# A minibinder interface on a muconolactone isomerase domain

The target was a muconolactone isomerase domain-containing protein from Streptomycetaceae, and the sequence used may represent a single domain of it. The site combined a helical surface, rich in hydrophobic side chains, with a neighbouring strand whose backbone was open to hydrogen bonding.

Target sequence: MRMLMTIRLDNDKASQAVSDKRLAEFMQTNLGRLQPEAAYFSTVNGQRGGFVVFDMKEPAQMPSIAEPFFQELGAEVTFTPVMVPEDIGRGLDPGYTPPS

Starting minibinder, 79 residues: SKQAKKVKKYKELFAEYKEELKEDKKKLKKVKDKAKKARLKAQYDWVKEEIEKHEDDPTDDAAVLIIMNHNALKVGLNQ

Co-folded model of the target and the binder:
Amino acid sequence: MRMLMTIRLDNDKASQAVSDKRLAEFMQTNLGRLQPEAAYFSTVNGQRGGFVVFDMKEPAQMPSIAEPFFQELGAEVTFTPVMVPEDIGRGLDPGYTPPS
Amino acid sequence: SKQAKKVKKYKELFAEYKEELKEDKKKLKKVKDKAKKARLKAQYDWVKEEIEKHEDDPTDDAAVLIIMNHNALKVGLNQ
Repeated sequence: MRMLMTIRLDNDKASQAVSDKRLAEFMQTNLGRLQPEAAYFSTVNGQRGGFVVFDMKEPAQMPSIAEPFFQELGAEVTFTPVMVPEDIGRGLDPGYTPPS
Repeated sequence: SKQAKKVKKYKELFAEYKEELKEDKKKLKKVKDKAKKARLKAQYDWVKEEIEKHEDDPTDDAAVLIIMNHNALKVGLNQ
């Protein structure tokens, strides 16, 4: 299932992680294992944040994905299912049968 | 001072990233999917421009965003 992970970082913890290359190593490890379709980072309401689109195979992945962001970066994390235009077209097709 | 030590570390990191961007550019040329190439090209351009903009007086905010976006670029190029 295509998932949008929205991240907002604790500013103090993010700044601490920068100064000793911990942030770079954290991102390589924890972003890399998601094999993301796309990832962008910017400011969000005065906080450092990001948007990561990836394929979530099952809900059981949520704790293991989010926990490093909670512990290392003090992050606020949300997961939201998202559609591409193809999904909209398929879901509105009169012949579409939702999975059970 | 504490801030001066951070600024020195940021400048060293940005110098390292400027060298890494040369390899990133070579990998970007090899990307075959048009949509993926365009997205990663935009991110490459953004990282390059932000480093040049901030390299003489980097702030904490600039450093965090440059690090995160450069690593996102590398992850995308290595897939």

All structures and binding outcomes described here were computed, not measured.

In the starting design, binder helix 3 lay across the site. Its Val64, Ile67 and Met68 packed into a patch that included target Val18, Leu23, Met27 and Phe41, while its Asp61 formed a salt bridge with target Arg48. Binder helix 1 met the target around Val18, Ser19 and Lys21, and helix 2 and the C-terminal loop reached the target backbone from Pro36 to Ala39. Each mutant was made from, and compared with, the best design up to that point, called the working design.

## Helix 3 and the C-terminal loop

The double mutation Ile67Val/Asn71Glu, in helix 3, made predicted binding much stronger. Val67 packed against target Val18, Leu23 and Ala24, as isoleucine had. Glu71, like the asparagine, lay against target Ala24 and Met27 and hydrogen-bonded to Gln28. The new contacts appeared earlier in the helix, where binder Asp60, Ala63 and Val64 reached target Ser15, Val18 and Ala14, respectively. The smaller valine may have let the helix settle closer, although this mutant could not separate the two effects. Both mutations entered the working design.

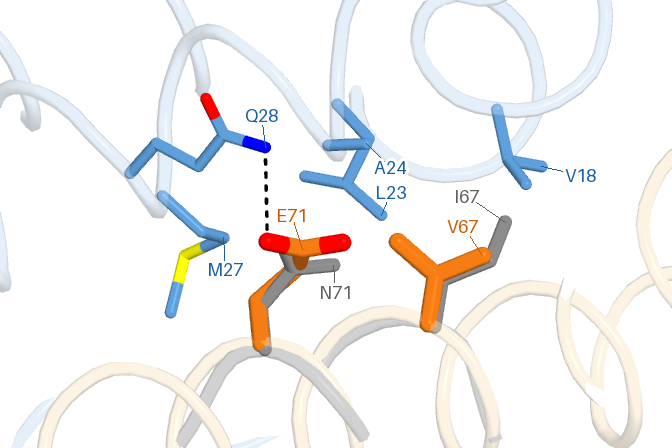
Ile67Val/Asn71Glu beside target Val18, Leu23, Ala24, Met27 and Gln28, with old side chains in gray, new ones in orange and target residues in blue. Dashes in these pictures mark polar contacts in a single prediction; a bond that most other predictions lack is treated as absent in the text.

Gln79Arg, in the C-terminal loop, was predicted to impair binding. Glutamine had rested on target Gln35 and hydrogen-bonded to the backbone of Pro36, whereas arginine packed against both residues and bonded to both backbones. These contacts did not explain the decline, and Gln79 was retained.

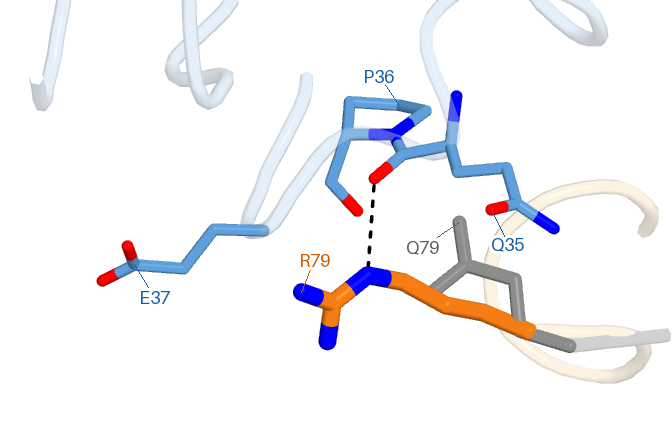
Gln79Arg with target Gln35, Pro36 and Glu37.

With Tyr17Arg/Val67Met, the modelled interface deteriorated. Position 17, in helix 1, only grazed target Ala24 with either side chain. Met67 gave up valine's packing against target Val18, Leu23 and Ala24 for a marginal contact with Leu23. Binder Ala63 also left target Val18, although binder Val75 gained target Leu31. The long methionine probably fitted poorly where a compact, branched residue had sat, but a cost from Arg17 could not be excluded. Neither mutation was kept.

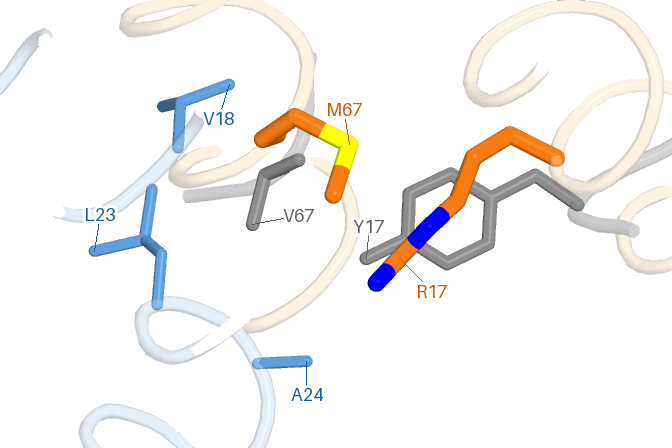
Tyr17Arg/Val67Met with target Val18, Leu23 and Ala24.

Predicted binding was weaker with Asp60Leu, near the start of helix 3. Leucine preserved the packing against target Ser15 and added Arg48. Elsewhere, binder Glu16 formed a salt bridge with target Lys21 and binder Val75 reached target Leu31, while binder Ala63 lost target Val18. A carboxylate plausibly suited the neighbourhood of a serine and an arginine better than a hydrocarbon did, and the working design kept Asp60.

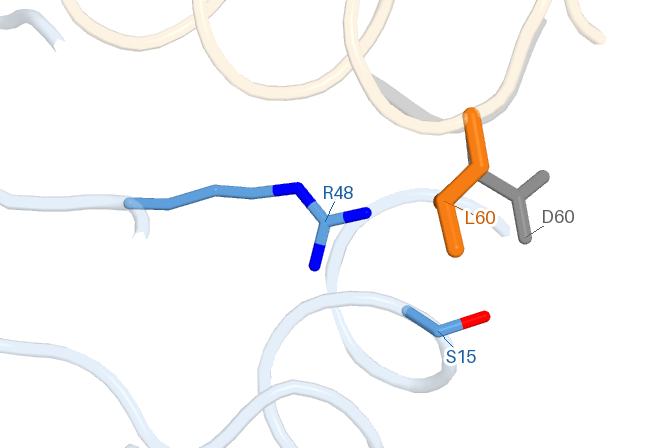
Asp60Leu with target Ser15 and Arg48.

## Binder positions 69 and 71

Asn69Val/Glu71Val, in helix 3, was predicted to destabilize the complex severely. Asn69 had packed against target Phe41 and hydrogen-bonded to its backbone, and Glu71 had contacted target Ala24, Met27 and Gln28. The mutant could not be placed reliably on the target, so its contacts were unknown. Valine has no hydrogen-bonding side chain and is a modest helix former, and either property may have mattered. The pair was discarded.

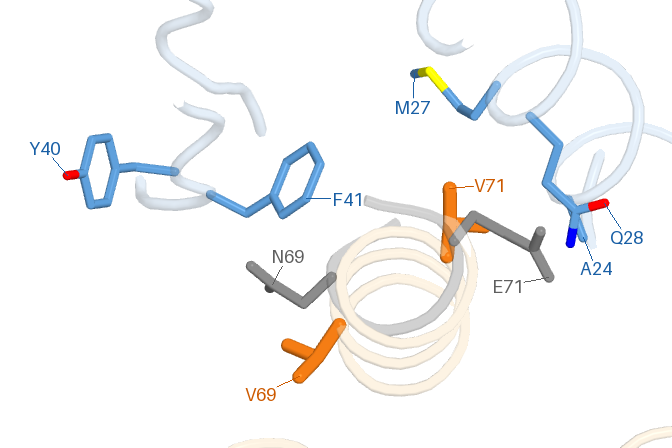
Asn69Val/Glu71Val with target Ala24, Met27, Gln28, Tyr40 and Phe41.

The single mutation Glu71Leu made predicted binding far weaker and was not retained. No dependable binding mode emerged to replace glutamate's contacts with target Ala24, Met27 and Gln28. Because leucine favors helices, the result pointed to side-chain chemistry: position 71 appeared to need a polar tip as well as carbon atoms to pack with.

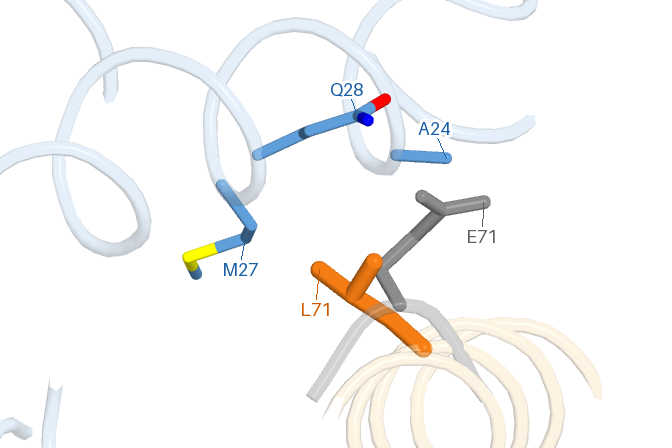
Glu71Leu with target Ala24, Met27 and Gln28.

The modelled interface deteriorated sharply with Gln43Phe/Glu71Gln. Binder Gln43, in helix 2, had hydrogen-bonded to the backbone of target Ala39 and packed against Tyr40. Phenylalanine could not make that bond, while glutamine at position 71 kept glutamate's shape but removed its charge. Either loss could have been responsible, and the mutant's position on the target was too uncertain to interpret. The working design was unchanged.

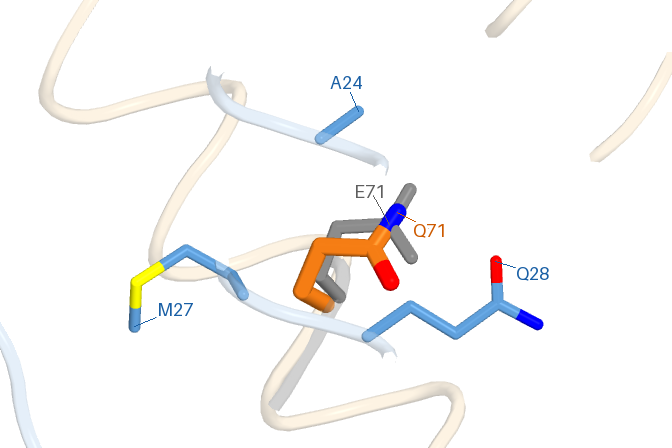
Glu71Gln with target Ala24, Met27 and Gln28.

Tyr17Phe/Asn69Gly was predicted to impair binding greatly, and it too gave no trustworthy arrangement of the complex. Binder Tyr17 had merely brushed target Ala24, whereas Asn69 had gripped target Phe41 through packing and a backbone hydrogen bond. Glycine, which removes the side chain and tends to loosen helices, was the likelier cause, though it was not tested alone. Both mutations were dropped.

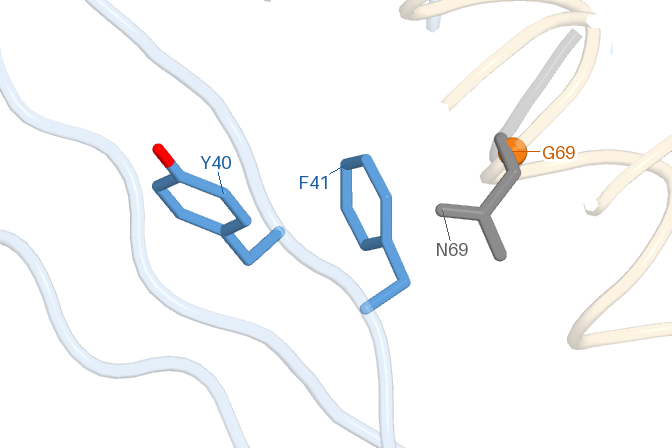
Asn69Gly with target Tyr40 and Phe41.

## The target's strand edge and helical surface

Arg39Tyr, in helix 2, left predicted binding about the same. Arginine had hydrogen-bonded to the backbone of target Glu37 and, through its own backbone, to target Tyr40. Tyrosine instead packed against target Ala38 and Tyr40 and bonded to the backbone of target Ala39. Binder Leu65 gained target Phe41, but binder Ala63 and Ala72 lost target Val18 and Ala39, respectively. Gains and losses apparently balanced, and Arg39 stayed in the working design.

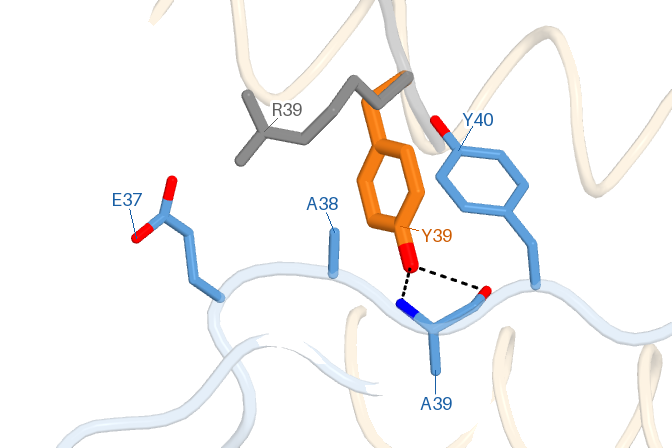
Arg39Tyr with target Glu37, Ala38, Ala39 and Tyr40.

Predicted binding became much weaker with Ala63Gly, in helix 3. The alanine methyl group had touched target Val18, and glycine made no persistent contact. Binder Ala72 also lost target Ala39, although binder Lys9 and Glu16 gained contacts with target Ser19 and Lys21. Since Arg39Tyr had shed the same alanine contacts without a net penalty, glycine's flexibility within the helix probably contributed. Ala63 was kept.

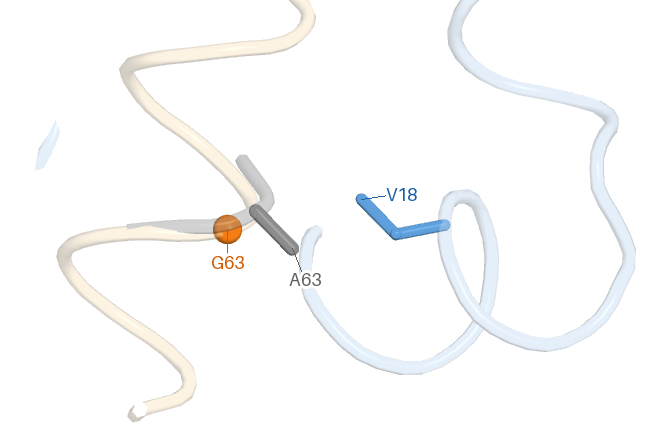
Ala63Gly with target Val18.

Leu13Met/Val75Gln produced no clear change in predicted binding. In helix 1, Met13 packed against target Val18, which leucine had scarcely reached. In helix 3, Gln75 lay against target Leu31 and Gly32, where valine had met Gly32 and Pro36, and binder Glu71 lost its packing with target Ala24. The mutations may each have been neutral or may have offset one another, and the mutant was not adopted.

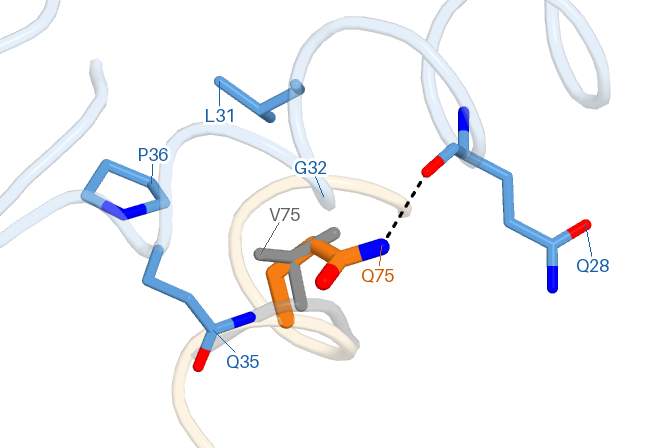
Val75Gln with target Gln28, Leu31, Gly32, Gln35 and Pro36.

Tyr17Trp/Gln79Val was predicted to destabilize the complex. Trp17 exchanged a glancing contact with target Ala24 for packing against Val18, and other helix 1 residues gained contacts with target Ser19 and Lys21. Val79, however, lost both the packing against target Gln35 and the hydrogen bond to the Pro36 backbone. Releasing the binder's C terminus may have outweighed the gains along helix 1. Neither mutation was carried forward.

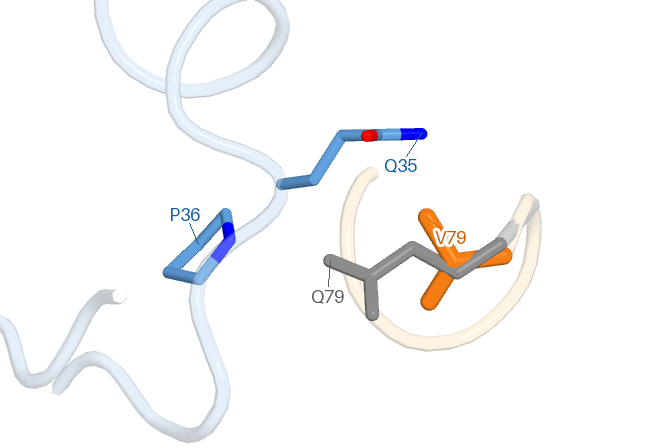
Gln79Val with target Gln35 and Pro36.

## Helix 1 and the contacts alongside it

With Lys9Val, in helix 1, the modelled interface improved. Lysine had hydrogen-bonded to the backbone of target Ser19 and lain against Lys21, and valine packed against both. Binder Leu65 gained target Phe41, while binder Ala63 lost target Val18. Removing a positive charge from beside target Lys21 may have relieved repulsion, at a benefit greater than the cost of the hydrogen bond. Val9 joined the working design.

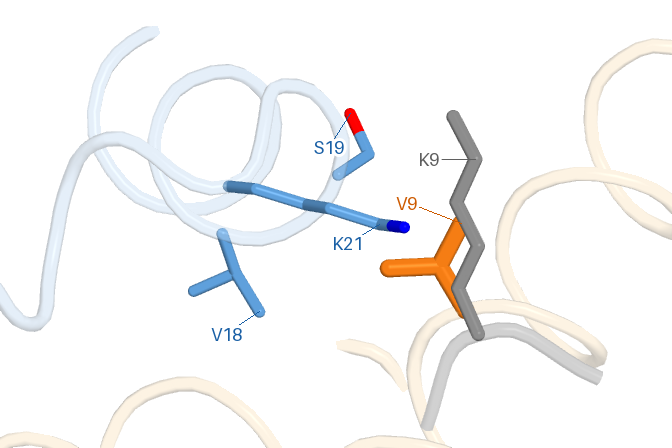
Lys9Val with target Val18, Ser19 and Lys21.

Glu12Leu/Asp60Ala made predicted binding far weaker. Binder Glu12, in helix 1, had formed a salt bridge with target Lys21, and leucine found no lasting partner. Asp60 had packed against target Ser15, whereas alanine only skimmed Ser15 and Arg48. The hydrogen bond from binder Glu71 to target Gln28 also disappeared. Each mutation removed an acid near a basic target residue, suggesting a loss of charge complementarity, but their shares were unresolved. Both acids were retained.

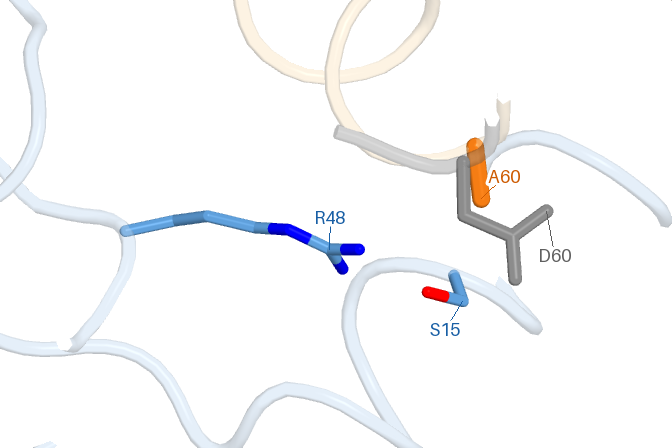
Asp60Ala with target Ser15 and Arg48.

Gln3Lys/Val67Ile was predicted to impair binding and was set aside. Position 3, in helix 1, had no stable contact with the target in either form. Valine had by now packed against target Leu23 and Ala24, and isoleucine added Val18, while binder Val64 gained target Leu23. However, binder Lys6 and Val9 lost target Ser19, and binder Glu71 lost its bond to target Gln28. Extra bulk at position 67 may have shifted the binder, which agreed with the earlier isoleucine and methionine results, although that position was never mutated alone.

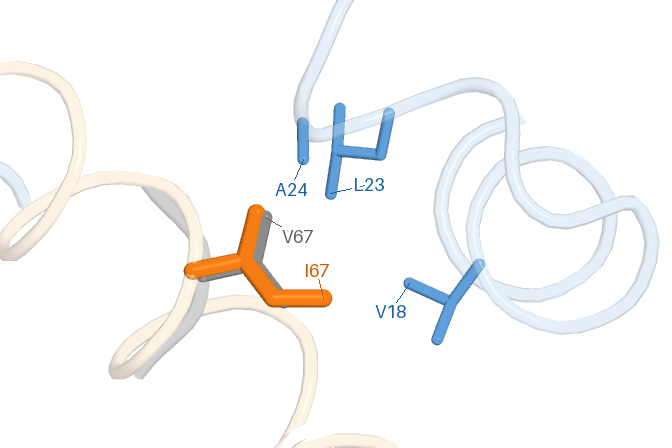
Val67Ile with target Val18, Leu23 and Ala24.

Leu13Met/Arg39Tyr was predicted to stabilize the complex. Met13 turned leucine's faint contact with target Val18 into packing. Tyr39 again replaced the hydrogen bonds to target Glu37 and Tyr40 with packing against Ala38 and Tyr40 and a bond to the target's Ala39 backbone. Binder Asp60 gained a hydrogen bond to target Ser15, and binder Ala63 and Val64 packed against target Val18 and Leu23, respectively. Binder Glu71 lost its bond to target Gln28, so that bond alone seemed not to explain glutamate's value. Each mutation had appeared earlier in a neutral mutant, and the gain may have depended on their pairing, on Val9 or on keeping Val75. Both were carried forward.

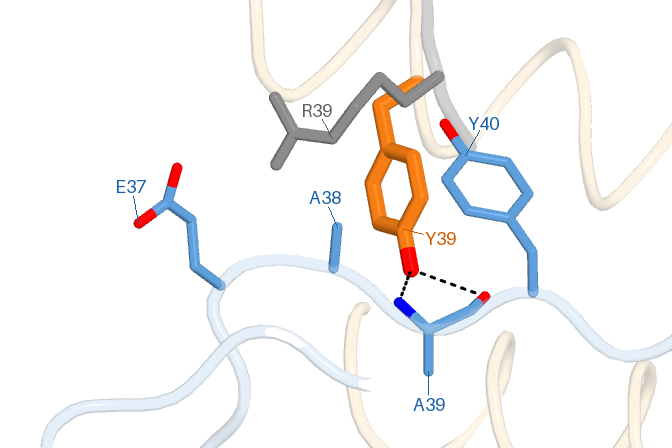
Arg39Tyr with target Glu37, Ala38, Ala39 and Tyr40.

With Asn69Phe/Gln79Arg, the modelled interface deteriorated greatly. Phe69 packed against target Tyr40 and Phe41 but could not reproduce asparagine's hydrogen bond to the Phe41 backbone. Arg79 left target Gln35 and Pro36 and only grazed Gln28. The contacts just gained by binder Asp60, Ala63 and Val64 were also lost. Aromatic packing apparently could not compensate for the missing bonds to the target backbone, and neither mutation was kept.

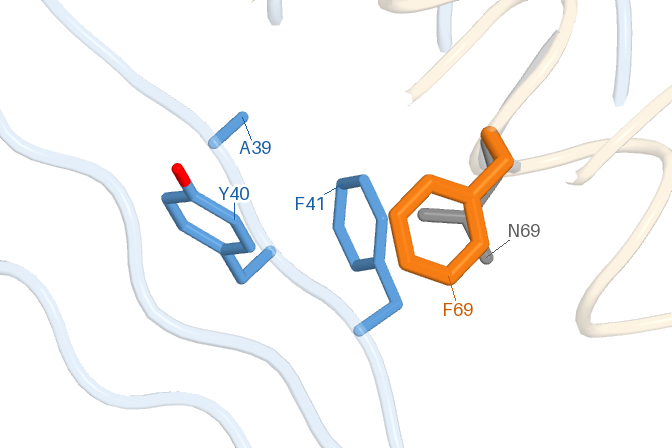
Asn69Phe with target Ala39, Tyr40 and Phe41.

## The interface as a whole

The best design overall carried Lys9Val/Leu13Met/Arg39Tyr/Ile67Val/Asn71Glu. Its predicted binding was much stronger than that of the starting design, and its interface was modelled with confidence.

Final sequence: SKQAKKVKVYKEMFAEYKEELKEDKKKLKKVKDKAKKAYLKAQYDWVKEEIEKHEDDPTDDAAVLIVMNHEALKVGLNQ

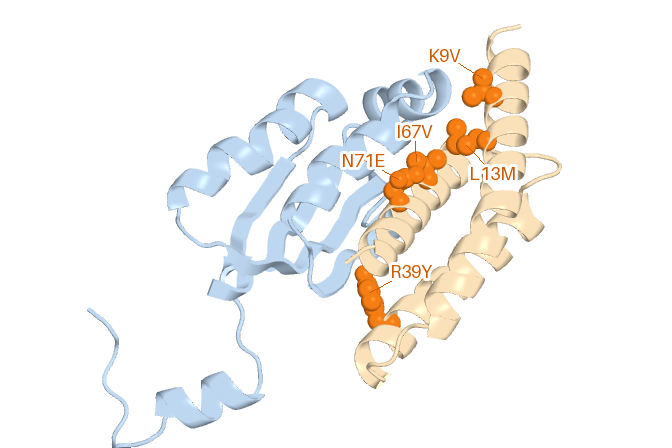
The final complex, with the target in pale blue, the binder in pale orange and side chains that differ from the start as orange spheres.

The predictions favored a binder whose helix 3 laid closely fitting hydrophobic residues across target Val18, Leu23, Ala24, Met27 and Phe41. Alanine suited binder position 63 and valine suited position 67, alongside Val64, Leu65 and Met68, which were never varied. On the flanks, the favored combination placed Val9 beside target Lys21, Met13 against target Val18 and Tyr39 along the target strand.

They also favored polar side chains around this core. Binder Gln43, Asn69 and Gln79 hydrogen-bonded to the target backbone, binder Glu12, Asp60 and Asp61 faced target Lys21, Ser15 and Arg48, and glutamate was the preferred residue at position 71. The changes to avoid, several of them seen only in double mutants, were glycine in helix 3, larger residues at position 67, arginine or valine at position 79, and hydrophobic replacements for the acidic or backbone-binding side chains.